# Designing a minibinder for a Chryseobacterium DUF3887 protein

The target, a DUF3887 domain-containing protein from Chryseobacterium, presents a site made mostly of β-strands, where nonpolar side chains lie among acidic and basic ones. The chemical problem is to cover the greasy patches without stranding the neighboring charges away from water or a partner.

Target sequence (possibly a single domain of the protein): MKKILLFFILATLVSCSFNQTFSNRESDKNDAQEITSKLYWEILYGSNKDKIYDLFSDVFFEITNKDQLDELILTAQQENGVIKEYNIKHWETLVVKGSDEKSQYLLVYEVTRESGKTEEIFSMHKENGIIKIVGYRINRILKK

Starting binder, 71 residues: DDDDDPFELRAERDGDRVWFFYFDPAPAGLGLFEFEDDRLVQLAAPPRPSPELHARIERRARRLLAEVEAQ

Backbone model:
Amino acid sequence: MKKILLFFILATLVSCSFNQTFSNRESDKNDAQEITSKLYWEILYGSNKDKIYDLFSDVFFEITNKDQLDELILTAQQENGVIKEYNIKHWETLVVKGSDEKSQYLLVYEVTRESGKTEEIFSMHKENGIIKIVGYRINRILKK
Amino acid sequence: DDDDDPFELRAERDGDRVWFFYFDPAPAGLGLFEFEDDRLVQLAAPPRPSPELHARIERRARRLLAEVEAQ
């Protein structure tokens, strides 16, 4: 009885999930910025739209198809001009290592364009070891 | 009660706007929210919270907004 009970207790302890949580580490922000920097490079200088789409998760495309993403990027350029510089305004990261690995990234950029500024918000996650964009929102910054 | 929820929510002012940063380490989750037309809207999705979780985030966001505006 007691030896059987001890065995079950040991078995449950071995079965416990062990996770380590890291929030707002600069290295995790830098990892996410590599992806958004690739996106901006492809928008500015790229000639192959598949390189843009490859940065986005299938989760993103469940809500927004490729034509809609193209239209988002084009509309931002038509309304505010070509991107001149982009500066991170805010970022949050959450990395869980261990049994239930998850990585999430939230980046907010202020983007200076030829005739205006936009606020660009990225939601990203890691899937199969690769950081992908799952949300992308562009807001015009209106001056009075 | 609402204070037993494991998530964190921070309010930050950005000009005339107030942003709400959601953080929950277990299960892991990040979110950014803003009030639009007196409704809490997630600015970057996914994953979206369940309707029940969203309502709890919104209730706490309203309390934080009232505190920020009272100062």

All structures and binding outcomes here come from computation, not experiment. Each trial makes one mutation in the incumbent, the best design so far, and is judged against it.

## Trial 1: D14R

With D14R, predicted binding is essentially unaffected. On the binder's first strand, D14 forms a salt bridge with target K89 but also sits near the like charge of target E119. Arginine only grazes these residues and target H90. With both charges nearby, either sign may bring offsetting benefits and costs. D14 stays.

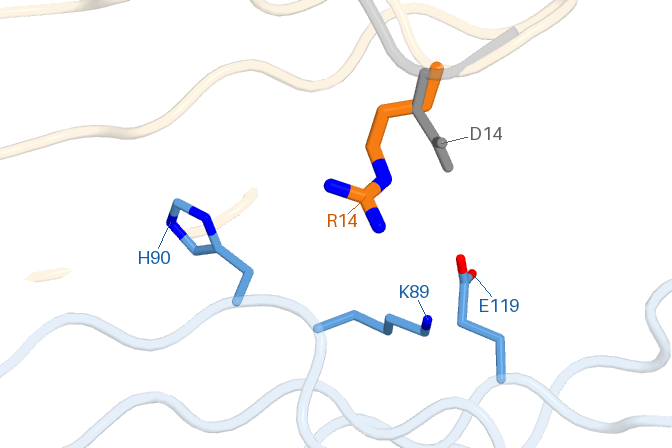
D14R beside target K89, H90 and E119, with the old side chain gray, the new one orange and target residues blue. Dashes in these pictures mark polar contacts in a single prediction; some don't hold up in repeat predictions, and the text doesn't count them.

## Trial 2: P49E

The P49E variant shows improved predicted binding. Neither side chain at this loop position keeps contact with the target. Elsewhere, binder A28 gains a backbone hydrogen bond to target Q104, while binder P46 leaves target V134. The benefit is presumably indirect, perhaps from freeing a backbone that proline constrains. This variant becomes the incumbent.

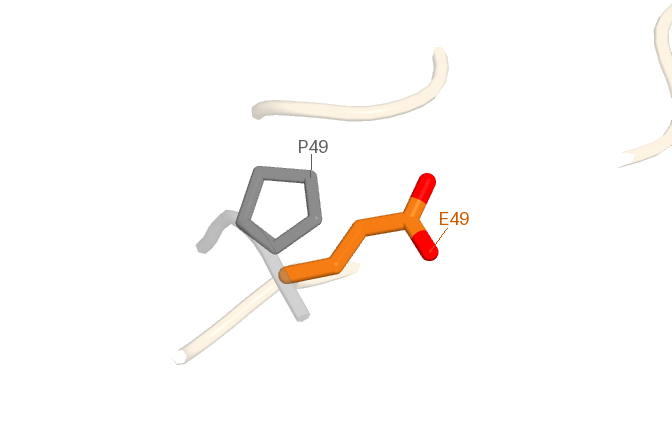
P49E, with no target residue close enough to draw.

## Trial 3: L30H

The predicted consequence of L30H is greatly weakened binding. L30, on the binder's third strand, nestles against target E92, T93, L94, Q104 and Y105, and its backbone hydrogen-bonds to Q104. With histidine, the complex cannot be modelled reliably. A flat, polar ring likely suits this enclosed spot poorly, so leucine stays.

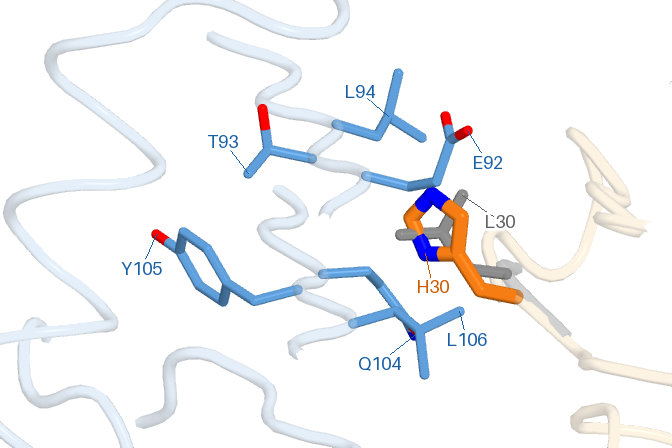
L30H with target E92, T93, L94, Q104, Y105 and L106.

## Trial 4: L43N

Versus the incumbent, L43N is predicted to be the weaker binder. Binder loop residue L43 rests against target I121. Asparagine keeps that contact and also meets target R137, forming a hydrogen bond. An amide must shed water to make such a bond, and this short one may be too awkwardly placed to repay the cost. The mutation is dropped.

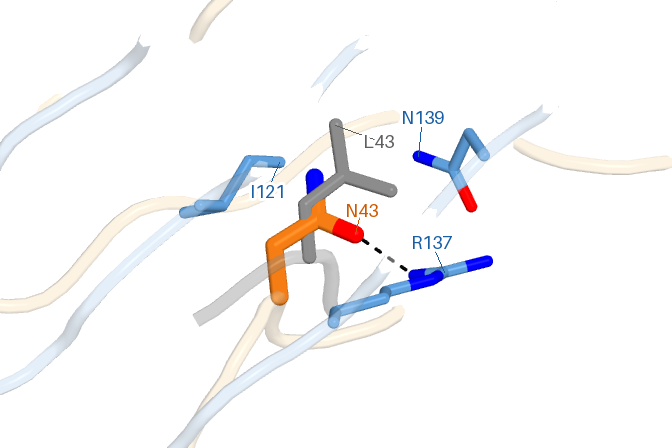
L43N with target I121, R137 and N139.

## Trial 5: L32V

With L32V, predicted binding suffers. L32, on the third strand, lightly brushes target L106, V108 and I121, whereas valine engages only L106. Binder W19 also loses target H90, and binder F21 loses target E92. The shorter side chain probably spans this hydrophobic patch less well and shifts its neighbors. Leucine is retained.

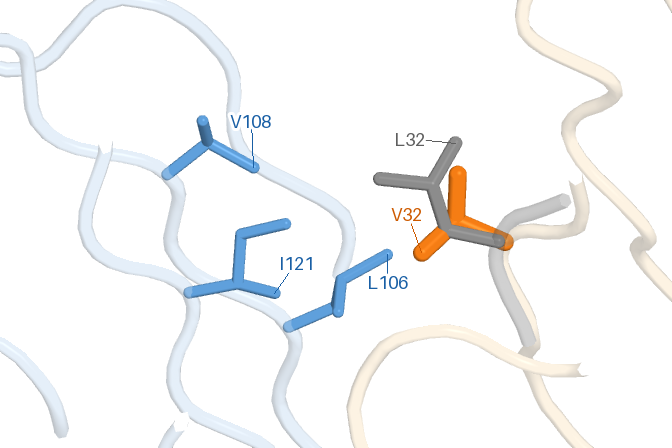
L32V with target L106, V108 and I121.

## Trial 6: L43M

The L43M variant shows about the same predicted binding. Methionine lies against target I121 just as leucine does. A flexible nonpolar chain of similar volume seems to do the same job, and the incumbent stands.

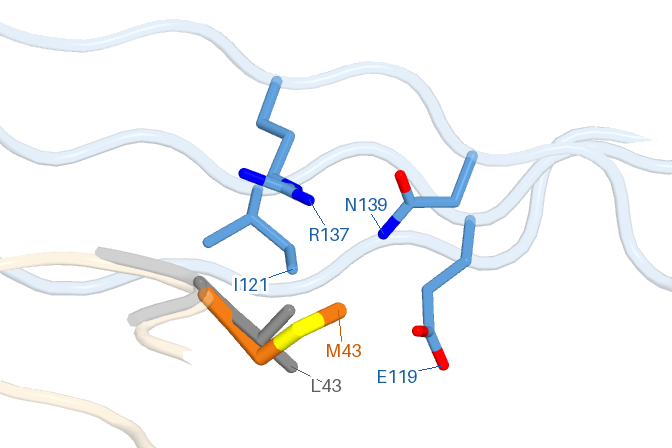
L43M with target E119, I121, R137 and N139.

## Trial 7: P47K

The computed consequence of P47K is weakened binding. In the incumbent, this binder loop proline sits against target Q104, while lysine finds no lasting partner. Exchanging a compact ring for a mobile, charged chain likely costs both packing and local rigidity. Proline stays.

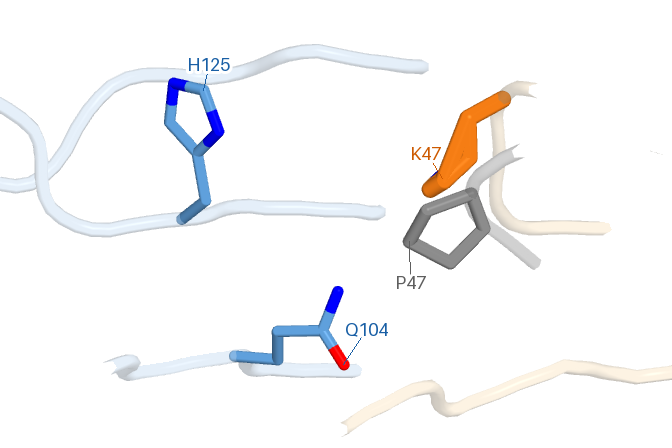
P47K with target Q104 and H125.

## Trial 8: F21Y

Against the incumbent, F21Y is expected to bind more weakly. On the binder's second strand, either ring contacts target H90, E92 and L106, so the contacts do not explain the loss. Tyrosine's hydroxyl may be crowded or partly buried without a hydrogen-bond partner. Phenylalanine is kept.

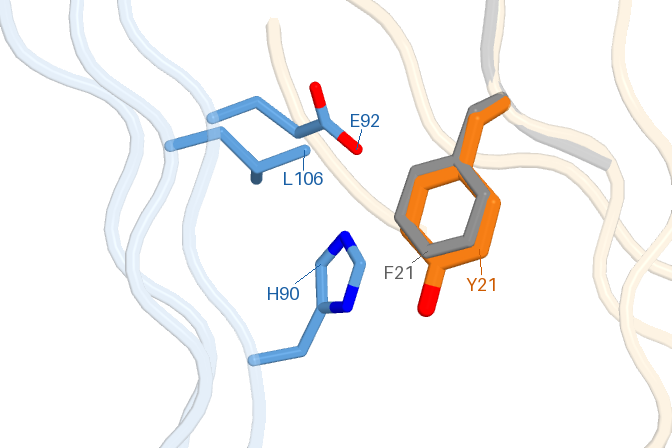
F21Y with target H90, E92 and L106.

## Trial 9: A28Q

For A28Q, modelled binding declines. A28, on the third strand, tucks against target K102 and hydrogen-bonds through its backbone to target Q104. Glutamine only skims both. A backbone bond requires close approach, which a larger side chain may hinder. Alanine stays.

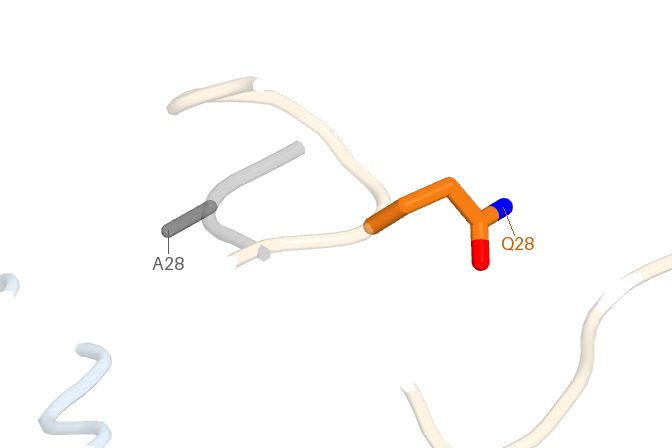
A28Q, with the old binder laid onto the new pose and no target residue close enough to draw.

## Trial 10: L43F

The L43F variant shows reduced predicted binding. Phenylalanine keeps leucine's contact with target I121 and reaches target R137, but binder A28 loses its backbone bond to target Q104. The rigid ring may fit locally only by shifting the binder elsewhere. The incumbent is unchanged.

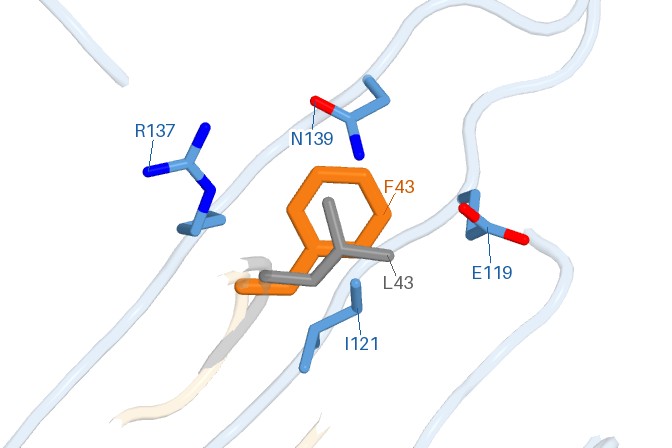
L43F with target E119, I121, R137 and N139.

## Trial 11: E12L

The predicted consequence of E12L is much weaker binding. E12, on the first strand, lies near the like charge of target E92, so removing it looks helpful on paper. Yet the leucine variant yields no dependable docked structure. The contacts do not explain this; glutamate may support the binder's own sheet or keep its edge hydrated. E12 stays.

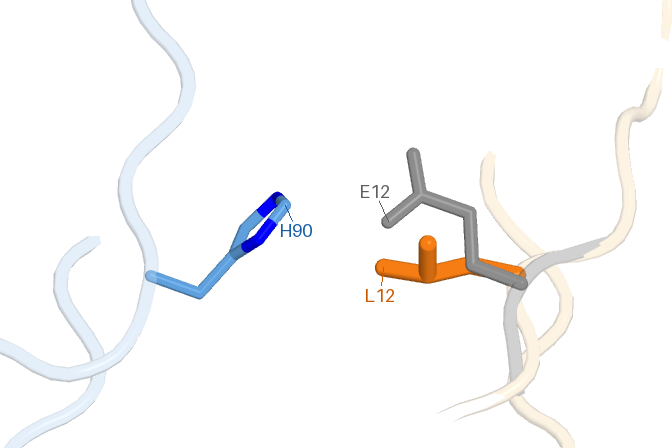
E12L near target H90, with the variant laid onto the earlier design's pose.

## Trial 12: L32F

Versus the incumbent, L32F is predicted to be a far weaker binder. Phenylalanine presses against target L106, V108 and I121, which leucine only brushes, and binder P46 gains target I63. However, binder A28 loses both its contact with target K102 and its backbone bond to target Q104. The ring may wedge the strand away. Since valine also fares worse, this position appears to select for leucine's size and shape, and L32 remains.

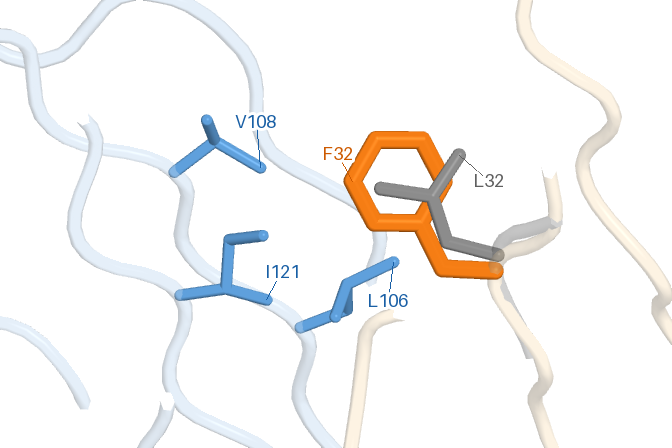
L32F with target L106, V108 and I121.

## Trial 13: Q42R

With Q42R, predicted binding hardly moves. Q42, on the binder's fourth strand, makes a backbone hydrogen bond to target R137, which arginine only grazes. Meanwhile binder D16 gains a salt bridge with target K144. The loss and gain may cancel, and the mutation is not carried forward.

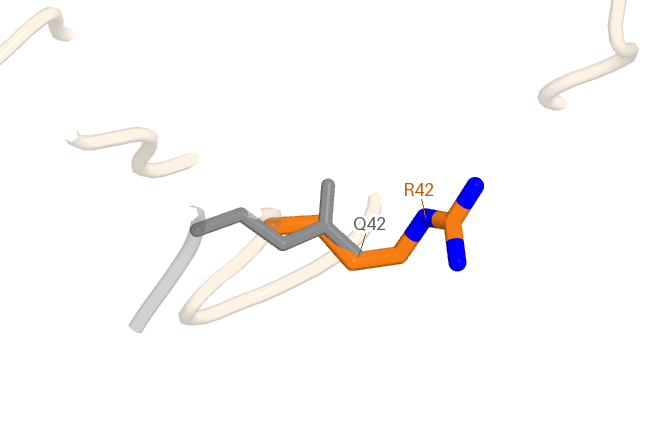
Q42R, with no target residue close enough to draw.

## Trial 14: D14P

The D14P variant shows reduced binding in the prediction. Proline gives up the salt bridge with target K89 and makes no sustained contact. Binder W19 also loses K89, and binder A28 loses its backbone bond to target Q104. Because arginine is tolerated here, the missing salt bridge is unlikely to be the whole cause. Proline lacks a backbone NH and probably distorts the strand. D14 is retained.

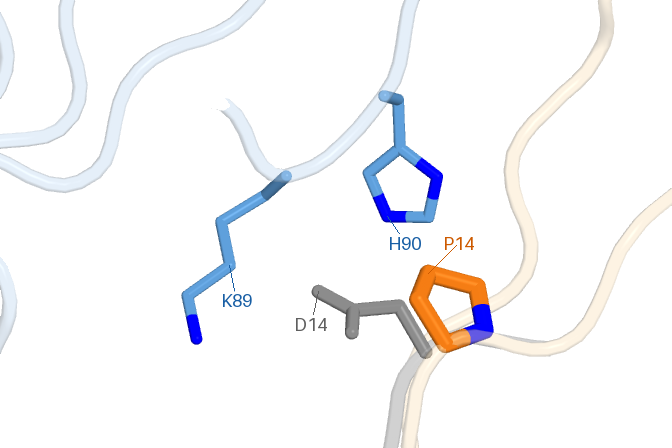
D14P with target K89 and H90.

## Trial 15: P27S

The computed consequence of P27S is strengthened binding. This binder loop proline has no persistent target contact, and serine merely brushes target K102. The gains lie farther away, where binder A44 meets target Y136, binder P46 regains target V134, and binder P47 reaches target I63. A more pliable loop may let the whole binder seat better. The new incumbent carries P49E+P27S.

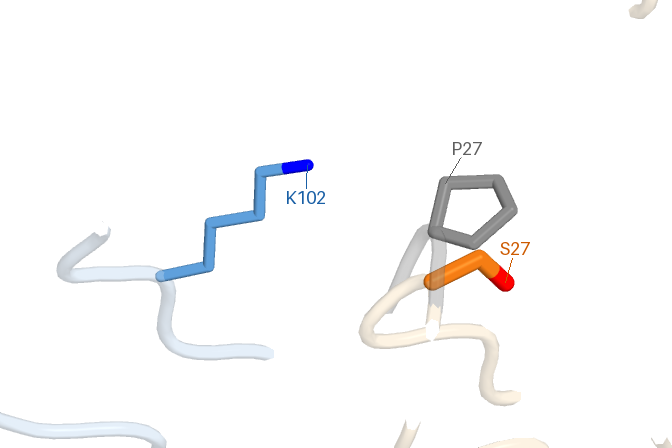
P27S with target K102.

## Trial 16: R17M

Against the new incumbent, R17M is expected to bind far more weakly. R17, on the second strand, forms a salt bridge with target E119 despite lying near target K89. Methionine holds on to neither. Binder L32 also loses target L106, binder A44 loses target I121, and binder E36 loses its salt bridge with target R137. The arginine's charge pair plausibly anchors this whole side of the interface, and it stays.

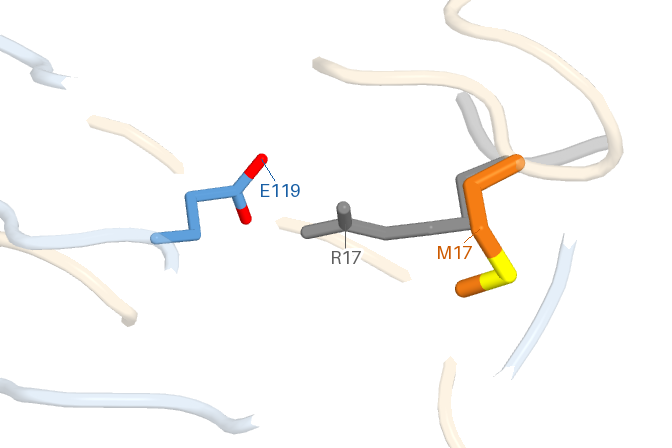
R17M with target E119.

## Trial 17: A28T

With A28T, predicted binding suffers badly. Threonine preserves alanine's contact with target K102 and the backbone bond to target Q104, and adds target L94. Elsewhere, binder F23 loses target S23, binder L43 loses target R137, and binder A44 loses target I121. As with glutamine, extra bulk here seems to disturb the fit, this time at a distance. Alanine is kept.

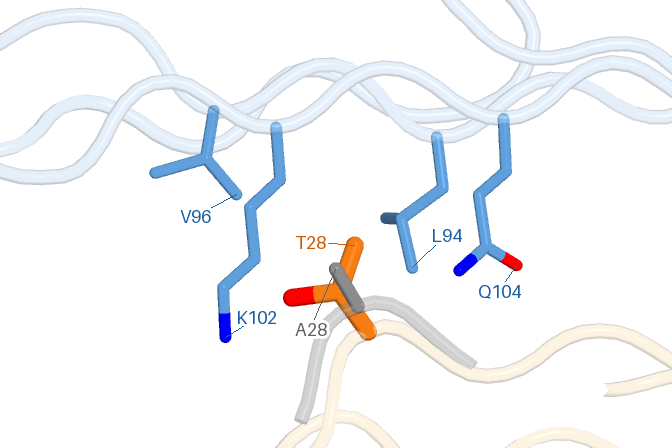
A28T with target L94, V96, K102 and Q104.

## Trial 18: L43Q

The L43Q variant shows improved predicted binding. In this incumbent, leucine touches target I121 and R137. Glutamine keeps the I121 contact and hydrogen-bonds to R137. Binder A44 gains a backbone bond to target S123, binder P25 meets target T21, and binder D16 forms a salt bridge with target K144.

Asparagine makes the same kind of bond to R137 yet fares worse, so glutamine's extra methylene may allow better geometry. That comparison is imperfect because asparagine is tested without P27S. L43Q is carried forward.

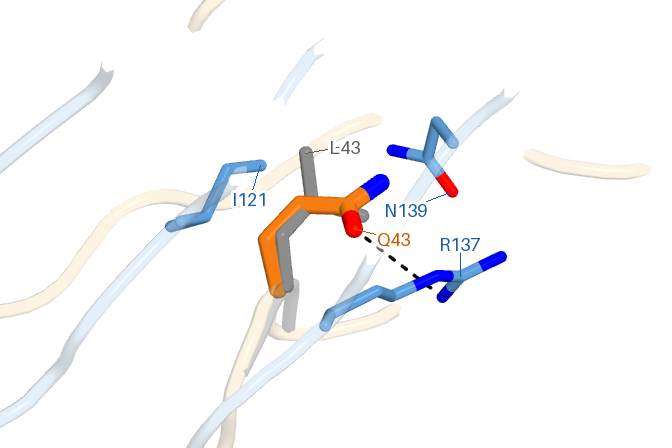
L43Q with target I121, R137 and N139.

## The resulting design

The best design is P27S+L43Q+P49E. It is predicted to bind far better than the starting design, and its interface is modelled with confidence.

Final sequence: DDDDDPFELRAERDGDRVWFFYFDPASAGLGLFEFEDDRLVQQAAPPRESPELHARIERRARRLLAEVEAQ

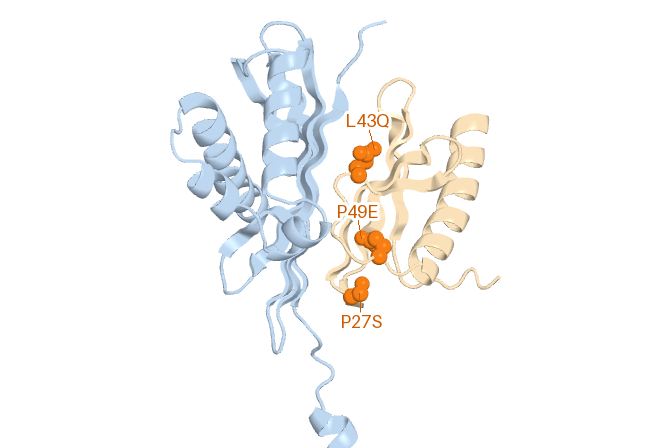
The whole final complex, with the target pale blue, the binder pale orange and the side chains that differ from the start as orange spheres.

## What this target wants from a binder

The predictions favor a closely fitted hydrophobic center on the binder's strands. Binder L30 lies among target E92, T93, Q104, Y105 and L106, binder L32 covers target L106 and I121, and binder F21 rests on target H90, E92 and L106. These positions favor leucine, leucine and phenylalanine over the substitutes tried, and position 28 favors a small alanine beside target K102. Binder W19 and F23 extend the aromatic surface, though neither is tested.

Around that center, the models favor arginine at binder position 17 to pair with target E119, and retaining binder E12 despite the nearby acid. Binder R10, D16 and E36 make further, untested salt bridges with target E92, K144 and R137, respectively. Binder position 14 accepts either charge.

In the binder's loops, the predictions favor glutamine at 43, long enough to touch target I121 while bonding to target R137, and proline at 47, which ends up against target V59 and I63. Serine at 27 and glutamate at 49 are preferred to prolines that make no lasting contact.

The changes to avoid, by these predictions, are bulk at binder position 28, valine or phenylalanine at 32, histidine at 30, a hydroxyl on the ring at 21, proline at 14, asparagine or phenylalanine at 43, lysine at 47, and nonpolar replacements at 12 or 17. An added local contact is favored only when the rest of the interface stays seated.